# Nanobody substitutions against a Clostridium ImmA/IrrE family metallo-endopeptidase

Target sequence: MYIENYVKKSINKLIKKYDTDDMIDIVYNNKNLCIYFCKLTKNLNGYYKYLSPKQQLLVVNENLSKQGKQCALFHEYGHCLLKHKGKTFSNSISGAYTKEEYEADMVSAYMFIVHNSIDNERINEIVLPPRVMYLVCKFLK

Starting nanobody, numbered sequentially along the chain: DVQLQASGGGSVQAGGSLRLSCVASQNLSENSPSGWYRQVPGSQRERVALIGAKRIEYAGSVEGRFTISRDNAKNSIYLQMNNLKPEDSAVYYCRALHEDWYWGQGTQVTVSS

All the structures and binding outcomes described here came from computation, and none was measured.

## Ala53→Gln + Leu97→Phe + Asp100→Ser

The starting design was the first baseline. Its CDR2 residue Ala53 made a backbone hydrogen bond to target Asp19. In CDR3, Leu97 lay against the target's helical Asn12 and Lys16, and Asp100 formed a salt bridge with target Lys8.

Replacing them together was predicted to be severely damaging, and the variant was dropped. No reliable binding geometry emerged. Crowding by the larger side chains or loss of the salt bridge could have been responsible.

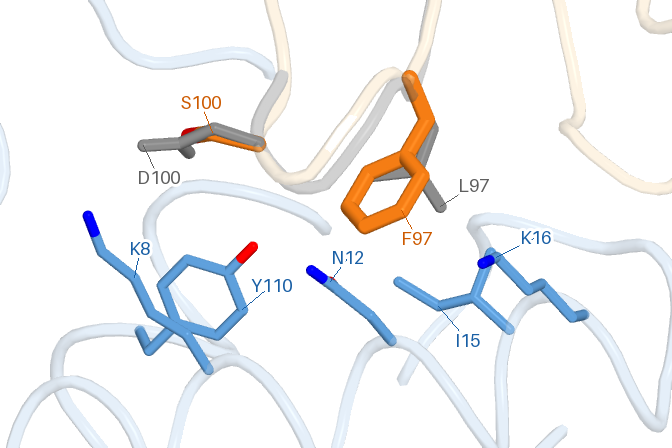
Leu97→Phe and Asp100→Ser laid onto the baseline pose near target Lys8, Asn12, Ile15, Lys16 and Tyr110, with old side chains gray, new ones orange and target residues blue. Here and below, any dashes link polar atoms that lie close in one sampled model; the text counts only contacts that most of the models share.

## Leu50→Thr

Leu50, in CDR2, rested against Thr20 in a target loop.

Threonine was expected to enhance affinity, and this variant became the baseline. Thr50 only grazed target Asp21, but other binder residues adjusted. Pro33 reached target Lys16 as Leu97 left it, Arg55 met target Thr20, and Arg47 hydrogen-bonded to the backbone of target His115. A smaller, polar side chain may have let the nanobody settle better against this acidic loop.

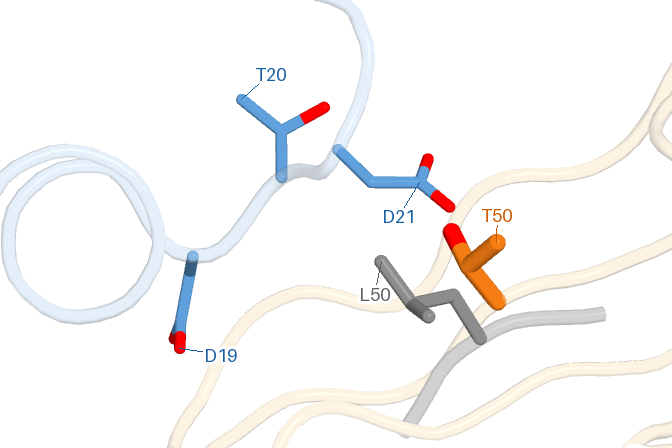
Leu50→Thr beside target Asp19, Thr20 and Asp21.

## Lys54→Arg + Arg95→Lys

Lys54, in CDR2, bonded through its backbone to target Asp19. Arg95, in CDR3, formed a salt bridge with target Asp21 and a hydrogen bond to the backbone of target Val114.

The variant was expected to be a weaker binder and was set aside. Arg54 kept the backbone bond, while Lys95 kept the salt bridge but lost Val114. Lysine's single amino group bridges separate partners less readily than arginine's broad guanidinium, though either substitution could have caused the decline.

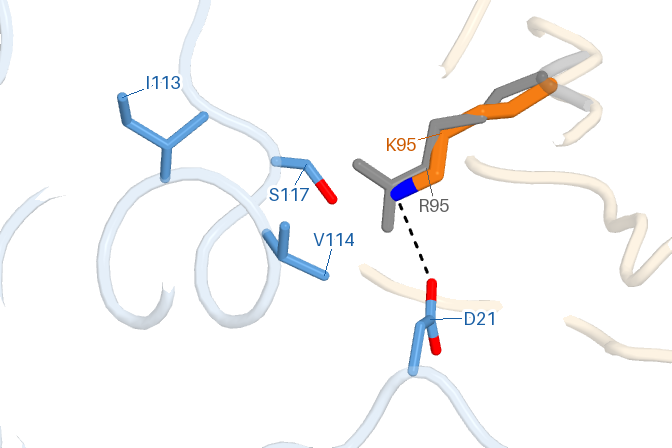
Arg95→Lys with target Asp21, Ile113, Val114 and Ser117.

## Lys54→Arg

Here only Lys54 changed, the binder residue whose backbone held target Asp19.

This substitution was predicted to reduce affinity, so the baseline stood. Arg54 retained that bond and added one to the backbone of target Lys17, while framework Gln44 reached target Arg122. These contacts did not explain the decline, but the result meant that the previous one could not be blamed on Lys95 alone.

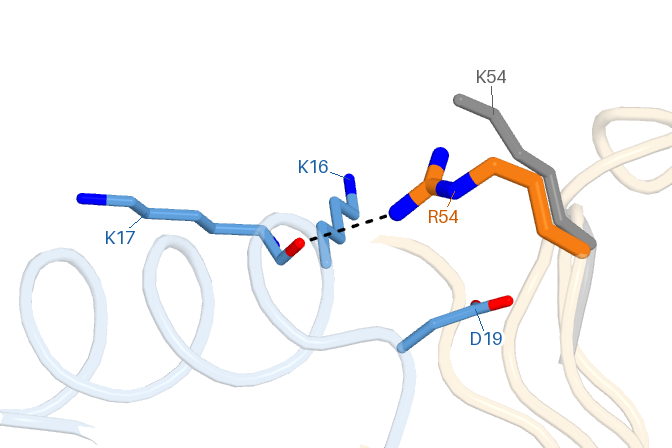
Lys54→Arg near target Lys16, Lys17 and Asp19.

## Trp101→Phe

Trp101, in CDR3, lay against the target's hydrophobic Ile15 and Val114 and its charged Asp21.

Phenylalanine was predicted to be advantageous and was carried forward. It kept Ile15 and Val114 without touching Asp21. Binder Pro33 shifted from target Lys16 to Thr20, and Arg47 lost its bond to target His115. A smaller hydrophobic group probably fitted between the target's helices more comfortably, with less crowding of the aspartate.

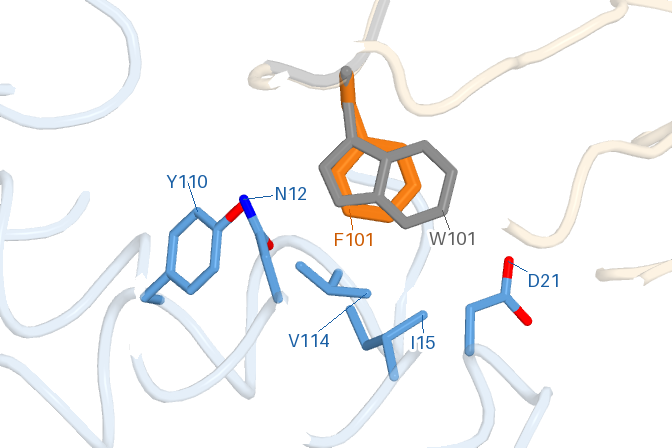
Trp101→Phe among target Asn12, Ile15, Asp21, Tyr110 and Val114.

## Glu99→Asp

Glu99, in CDR3, used its backbone to hydrogen-bond with target Asn12.

Shortening the side chain was predicted to be tolerated, with no clear gain, and Glu99 stayed. Asp99 only brushed Asn12, and binder Arg47 lost contact with target Asp22. Neither interaction appeared to be decisive.

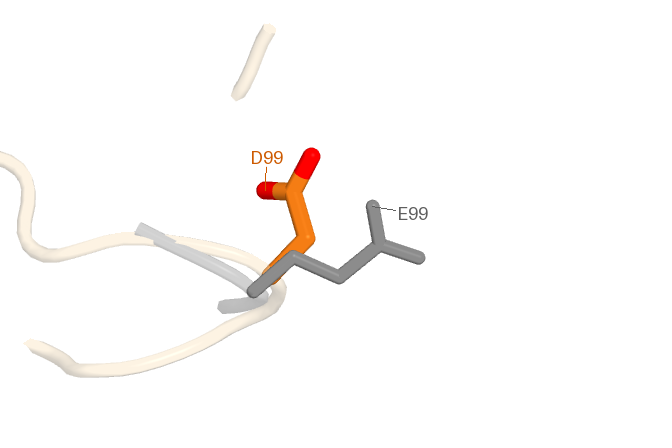
Glu99→Asp, with no target residue near enough to be drawn.

## Pro33→Leu + His98→Asp

Pro33, in CDR1, touched target Ile15, Asp19 and Thr20. His98, in CDR3, had no persistent partner.

The pair was expected to make a stronger binder and entered the baseline. Leu33 kept the proline's contacts and extended to target Asp21, while Asp98 made a backbone hydrogen bond to target Lys16. Binder Leu97 regained Lys16, and Arg47 lost target Asp22. Removing proline's backbone constraint or placing an acid near the lysine-rich helix might have helped, but the effects were not separated.

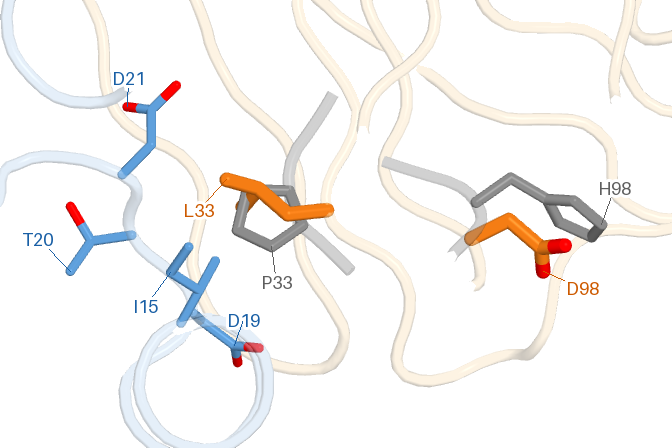
Pro33→Leu and His98→Asp, with target Ile15, Asp19, Thr20 and Asp21.

## Ser29→Gly + Ser34→Met + Thr50→Leu

In CDR1, Ser29 skimmed target Lys16 and Ser34 made no lasting contact. Binder Thr50 lay at the edge of target Asp21.

This combination was expected to reduce affinity sharply and was discarded. Neither Gly29 nor Met34 engaged the target consistently, and Leu50 pressed against Asp21. Binder Leu33, Arg45 and Arg55 lost close contact with target Ile15, Asp119 and Thr20, respectively. A bulky nonpolar group beside the aspartate was a plausible cause, consistent with the earlier preference for threonine, although the CDR1 changes may have contributed.

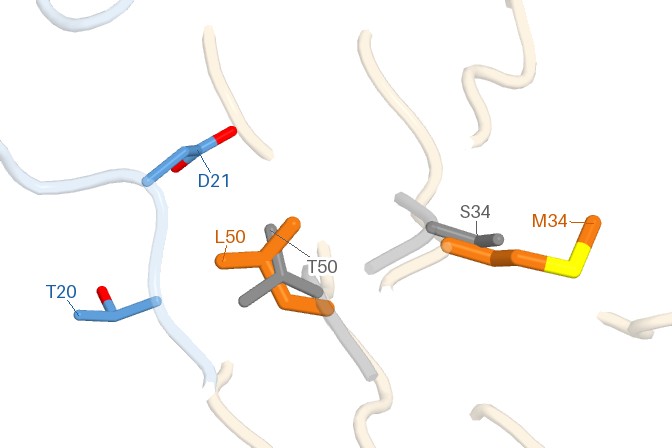
Thr50→Leu and Ser34→Met, with target Thr20 and Asp21.

## Asn31→Gly

Asn31, in CDR1, made only glancing contact with target Lys16.

Predicted affinity was essentially unchanged, and the baseline was retained. Gly31 lightly touched target Lys16 and Asp19, suggesting that the asparagine side chain had contributed little.

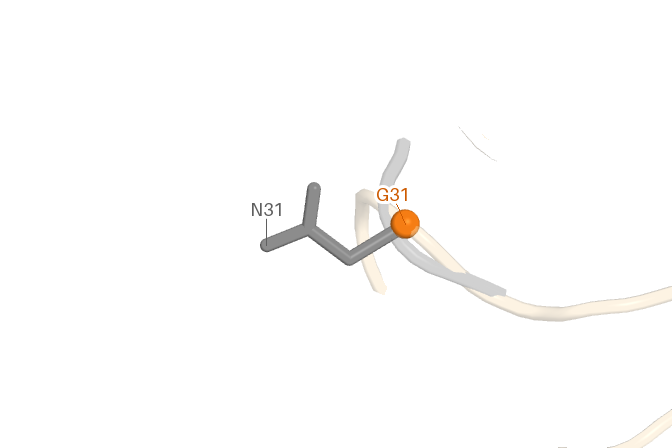
Asn31→Gly, with no target residue within drawing range.

## Leu33→Ile + Arg55→Ser + Arg95→Phe

Binder Leu33 covered target Ile15 and Asp19 through Asp21. Arg55, in CDR2, formed a salt bridge with target Asp25, hydrogen-bonded to Tyr18 and Asp19, and lay along Asp19 and Thr20. Binder Arg95 linked target Asp21 to the Val114 backbone.

The variant was expected to be a much weaker binder and was not kept. It could not be placed on the target with confidence. Removing both arginines from an acidic surface was the likeliest explanation, though no substitution was isolated.

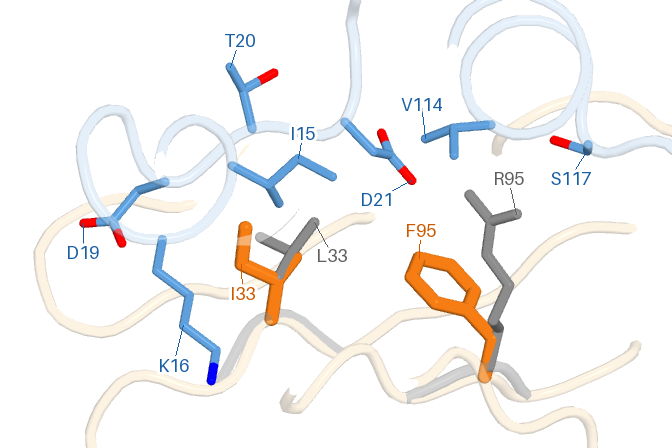
Leu33→Ile and Arg95→Phe laid onto the baseline pose, with target Ile15, Lys16, Asp19, Thr20, Asp21, Val114 and Ser117.

## Ala53→Ser

Binder Ala53 held target Asp19 through a backbone hydrogen bond.

Serine was predicted to be tolerated without improving on the baseline, so alanine remained. Ser53 preserved the bond and added a side-chain one to Asp19. A new hydrogen bond often just replaces one to water, which may be why it brought no benefit.

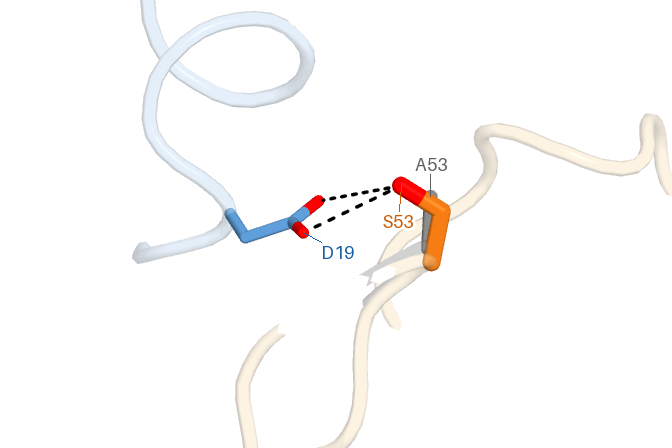
Ala53→Ser next to target Asp19.

## Gly52→Tyr + Phe101→Leu

Gly52, in CDR2, sat just within reach of target Asp19, and binder Phe101 rested on target Ile15 and Val114.

The predicted effect was very damaging, and the baseline held. The binding arrangement became uncertain. Leucine preserved hydrophobic character, so suspicion fell more on the tyrosine, which may have crowded the Asp19 loop or distorted CDR2. Neither was tested alone.

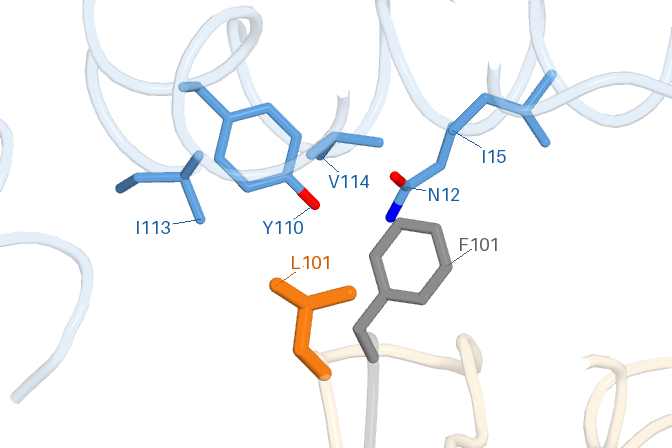
Phe101→Leu among target Asn12, Ile15, Tyr110, Ile113 and Val114.

## Asn31→Gly + Lys54→Arg + Phe101→Ile

On the binder, Asn31 brushed target Lys16, Lys54 bonded through its backbone to target Asp19, and Phe101 contacted target Ile15 and Val114.

Together these substitutions were expected to enhance affinity, and all passed into the baseline. Gly31 and Arg54 behaved like their predecessors, but Ile101 lay against target Tyr110 instead. Binder Asp98 gained a backbone bond to target Asn12, and Arg45 shifted its packing from target Asp119 to Ser117. Less favorably, binder Arg47 lost some contact with target Asp21, and Glu57 approached that like charge.

On earlier baselines, Gly31 had been neutral and Arg54 damaging. Ile101 was therefore the likeliest source of the gain, although the substitutions may have depended on one another.

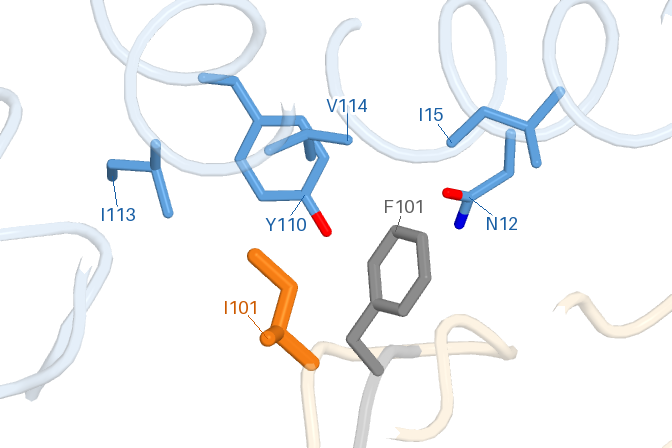
Phe101→Ile among target Asn12, Ile15, Tyr110, Ile113 and Val114.

## Leu33→Asn

Binder Leu33 spanned target Ile15, Asp19, Thr20 and Asp21.

Asparagine was expected to leave affinity about the same and was not adopted. Asn33 retained only Ile15, but binder Leu97 reached target Asp21 and Val114, and Ser29 hydrogen-bonded to target Lys16. These adjustments may have compensated, suggesting that position 33 did not strictly need a hydrophobic side chain.

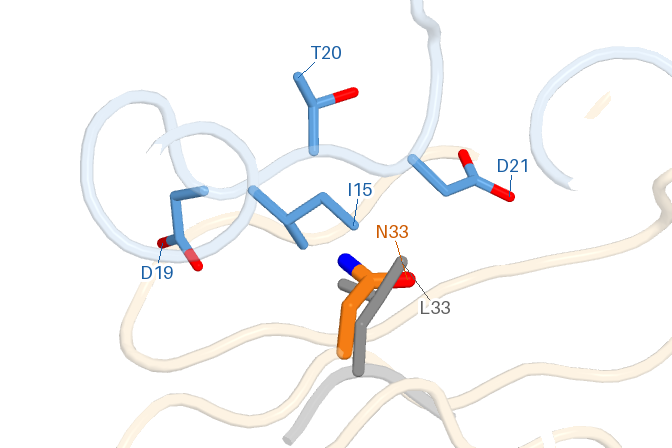
Leu33→Asn beside target Ile15, Asp19, Thr20 and Asp21.

## Leu33→Tyr + Gly52→Asp + Arg55→His

All these binder positions bordered target Asp19. Leu33 lay across that loop and Ile15, Gly52 grazed it, and Arg55 hydrogen-bonded to Tyr18 and Asp19 while pairing with Asp25.

A large loss of affinity was predicted, and the variant was abandoned. No dependable complex was obtained. Tyr33 added bulk, Asp52 put negative charge near an aspartate, and His55 lacked arginine's reach and steady charge, so any of them could have disrupted the fit.

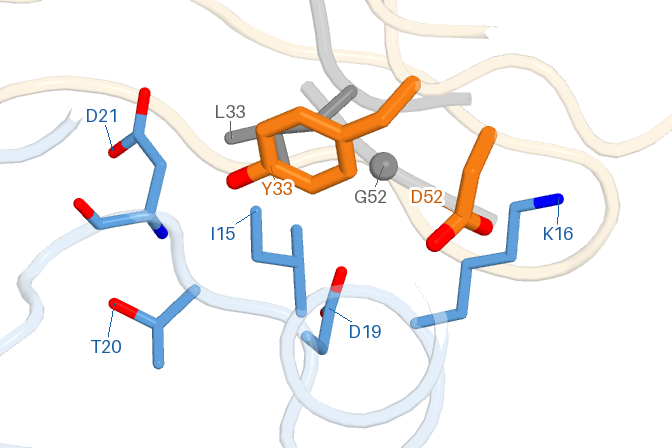
Leu33→Tyr and Gly52→Asp, with target Ile15, Lys16, Asp19, Thr20 and Asp21.

## Leu33→Asn + Gly52→Arg + Arg95→Tyr

Binder Leu33 again touched target Ile15 and the Asp19 loop, with Gly52 at the loop's margin. Binder Arg95 held target Asp21 and Val114.

This set was predicted to be highly damaging, leaving the baseline in place. The nanobody's position was poorly defined. Because Asn33 had been tolerated alone, the likelier causes were bulk at position 52 and loss of the Arg95 salt bridge.

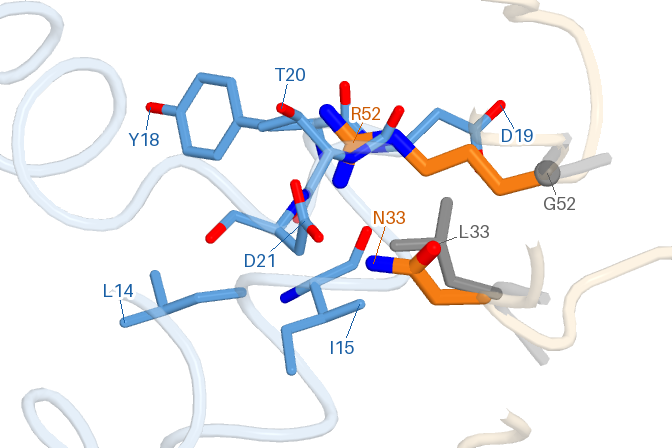
Leu33→Asn and Gly52→Arg laid onto the baseline pose, with target Leu14, Ile15, Tyr18, Asp19, Thr20 and Asp21.

## Gly31→Asp + Arg54→Pro

Binder Gly31 lay marginally against target Lys16, and the backbone of Arg54 bonded to target Asp19.

A weaker binder was expected from this pair, and it went no further. Binder Asp31 and Asp98 both gained salt bridges to Lys16, but Pro54 lost the Asp19 bond. Proline has no backbone NH to donate, and that loss may have outweighed the new charge pairs.

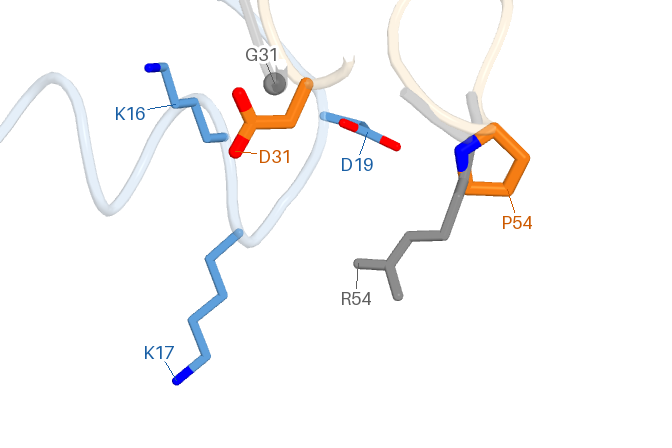
Arg54→Pro and Gly31→Asp near target Lys16, Lys17 and Asp19.

## Leu97→Ser

Leu97, in CDR3, rested against target Ile15.

Serine was expected to reduce affinity greatly, so leucine was kept. Ser97 still touched Ile15, but binder Arg95 lost its bond to target Val114 and Tyr37 left target Ser117. New contacts, including binder Ser29 and Asp98 with target Lys16, did not compensate. Leucine probably both shielded a hydrophobic patch and supported the neighboring interactions.

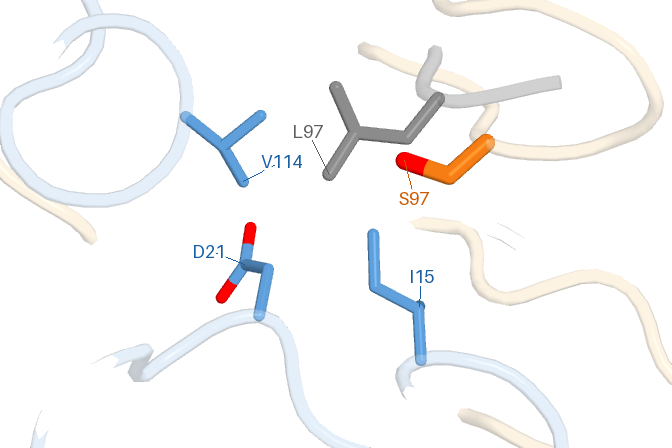
Leu97→Ser with target Ile15, Asp21 and Val114.

## The final design and the target's preferences

The best design carried Asn31→Gly + Pro33→Leu + Leu50→Thr + Lys54→Arg + His98→Asp + Trp101→Ile. It had a confidently modelled interface and was expected to be a much stronger binder than the starting nanobody.

Final sequence: DVQLQASGGGSVQAGGSLRLSCVASQNLSEGSLSGWYRQVPGSQRERVATIGARRIEYAGSVEGRFTISRDNAKNSIYLQMNNLKPEDSAVYYCRALDEDIYWGQGTQVTVSS

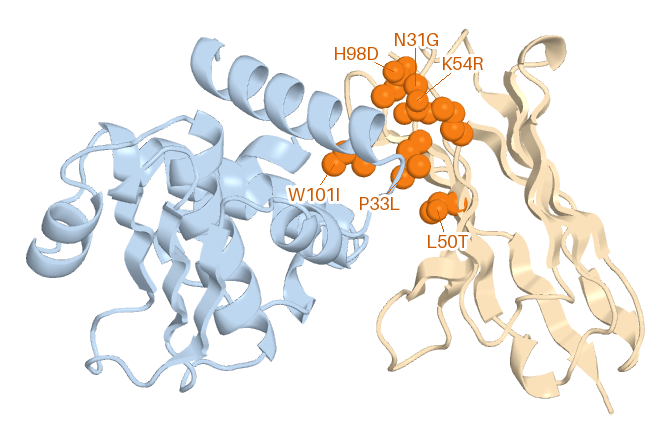
The whole final complex, with the target pale blue, the binder pale orange and side chains that differ from the start as orange spheres.

The predictions favored positive charge facing the target's aspartates: binder Arg47 and Arg95 at Asp21, Arg55 at Asp25, and Arg45 at Asp119. Variants replacing Arg55 or Arg95 always fared worse, though each carried other substitutions. Acidic CDR3 residues appeared to suit the lysine-bearing helix, where binder Asp100 paired with target Lys8 and the backbones of Asp98 and Glu99 held target Asn12.

At the target's hydrophobic patch, the predictions favored Leu97 against Ile15 and a nonpolar residue smaller than tryptophan at binder position 101, finally isoleucine against Tyr110. Position 33 accepted leucine or asparagine. Beside the target's Asp19–Asp21 loop, they favored a small, polar Thr50, glycine at 52, alanine or serine at 53, and intact CDR2 backbone hydrogen bonds.

The clearest substitution to avoid was Leu97→Ser. Combined variants also argued against larger residues at binder position 52, proline at 54 and removing the arginines that faced the acidic surface.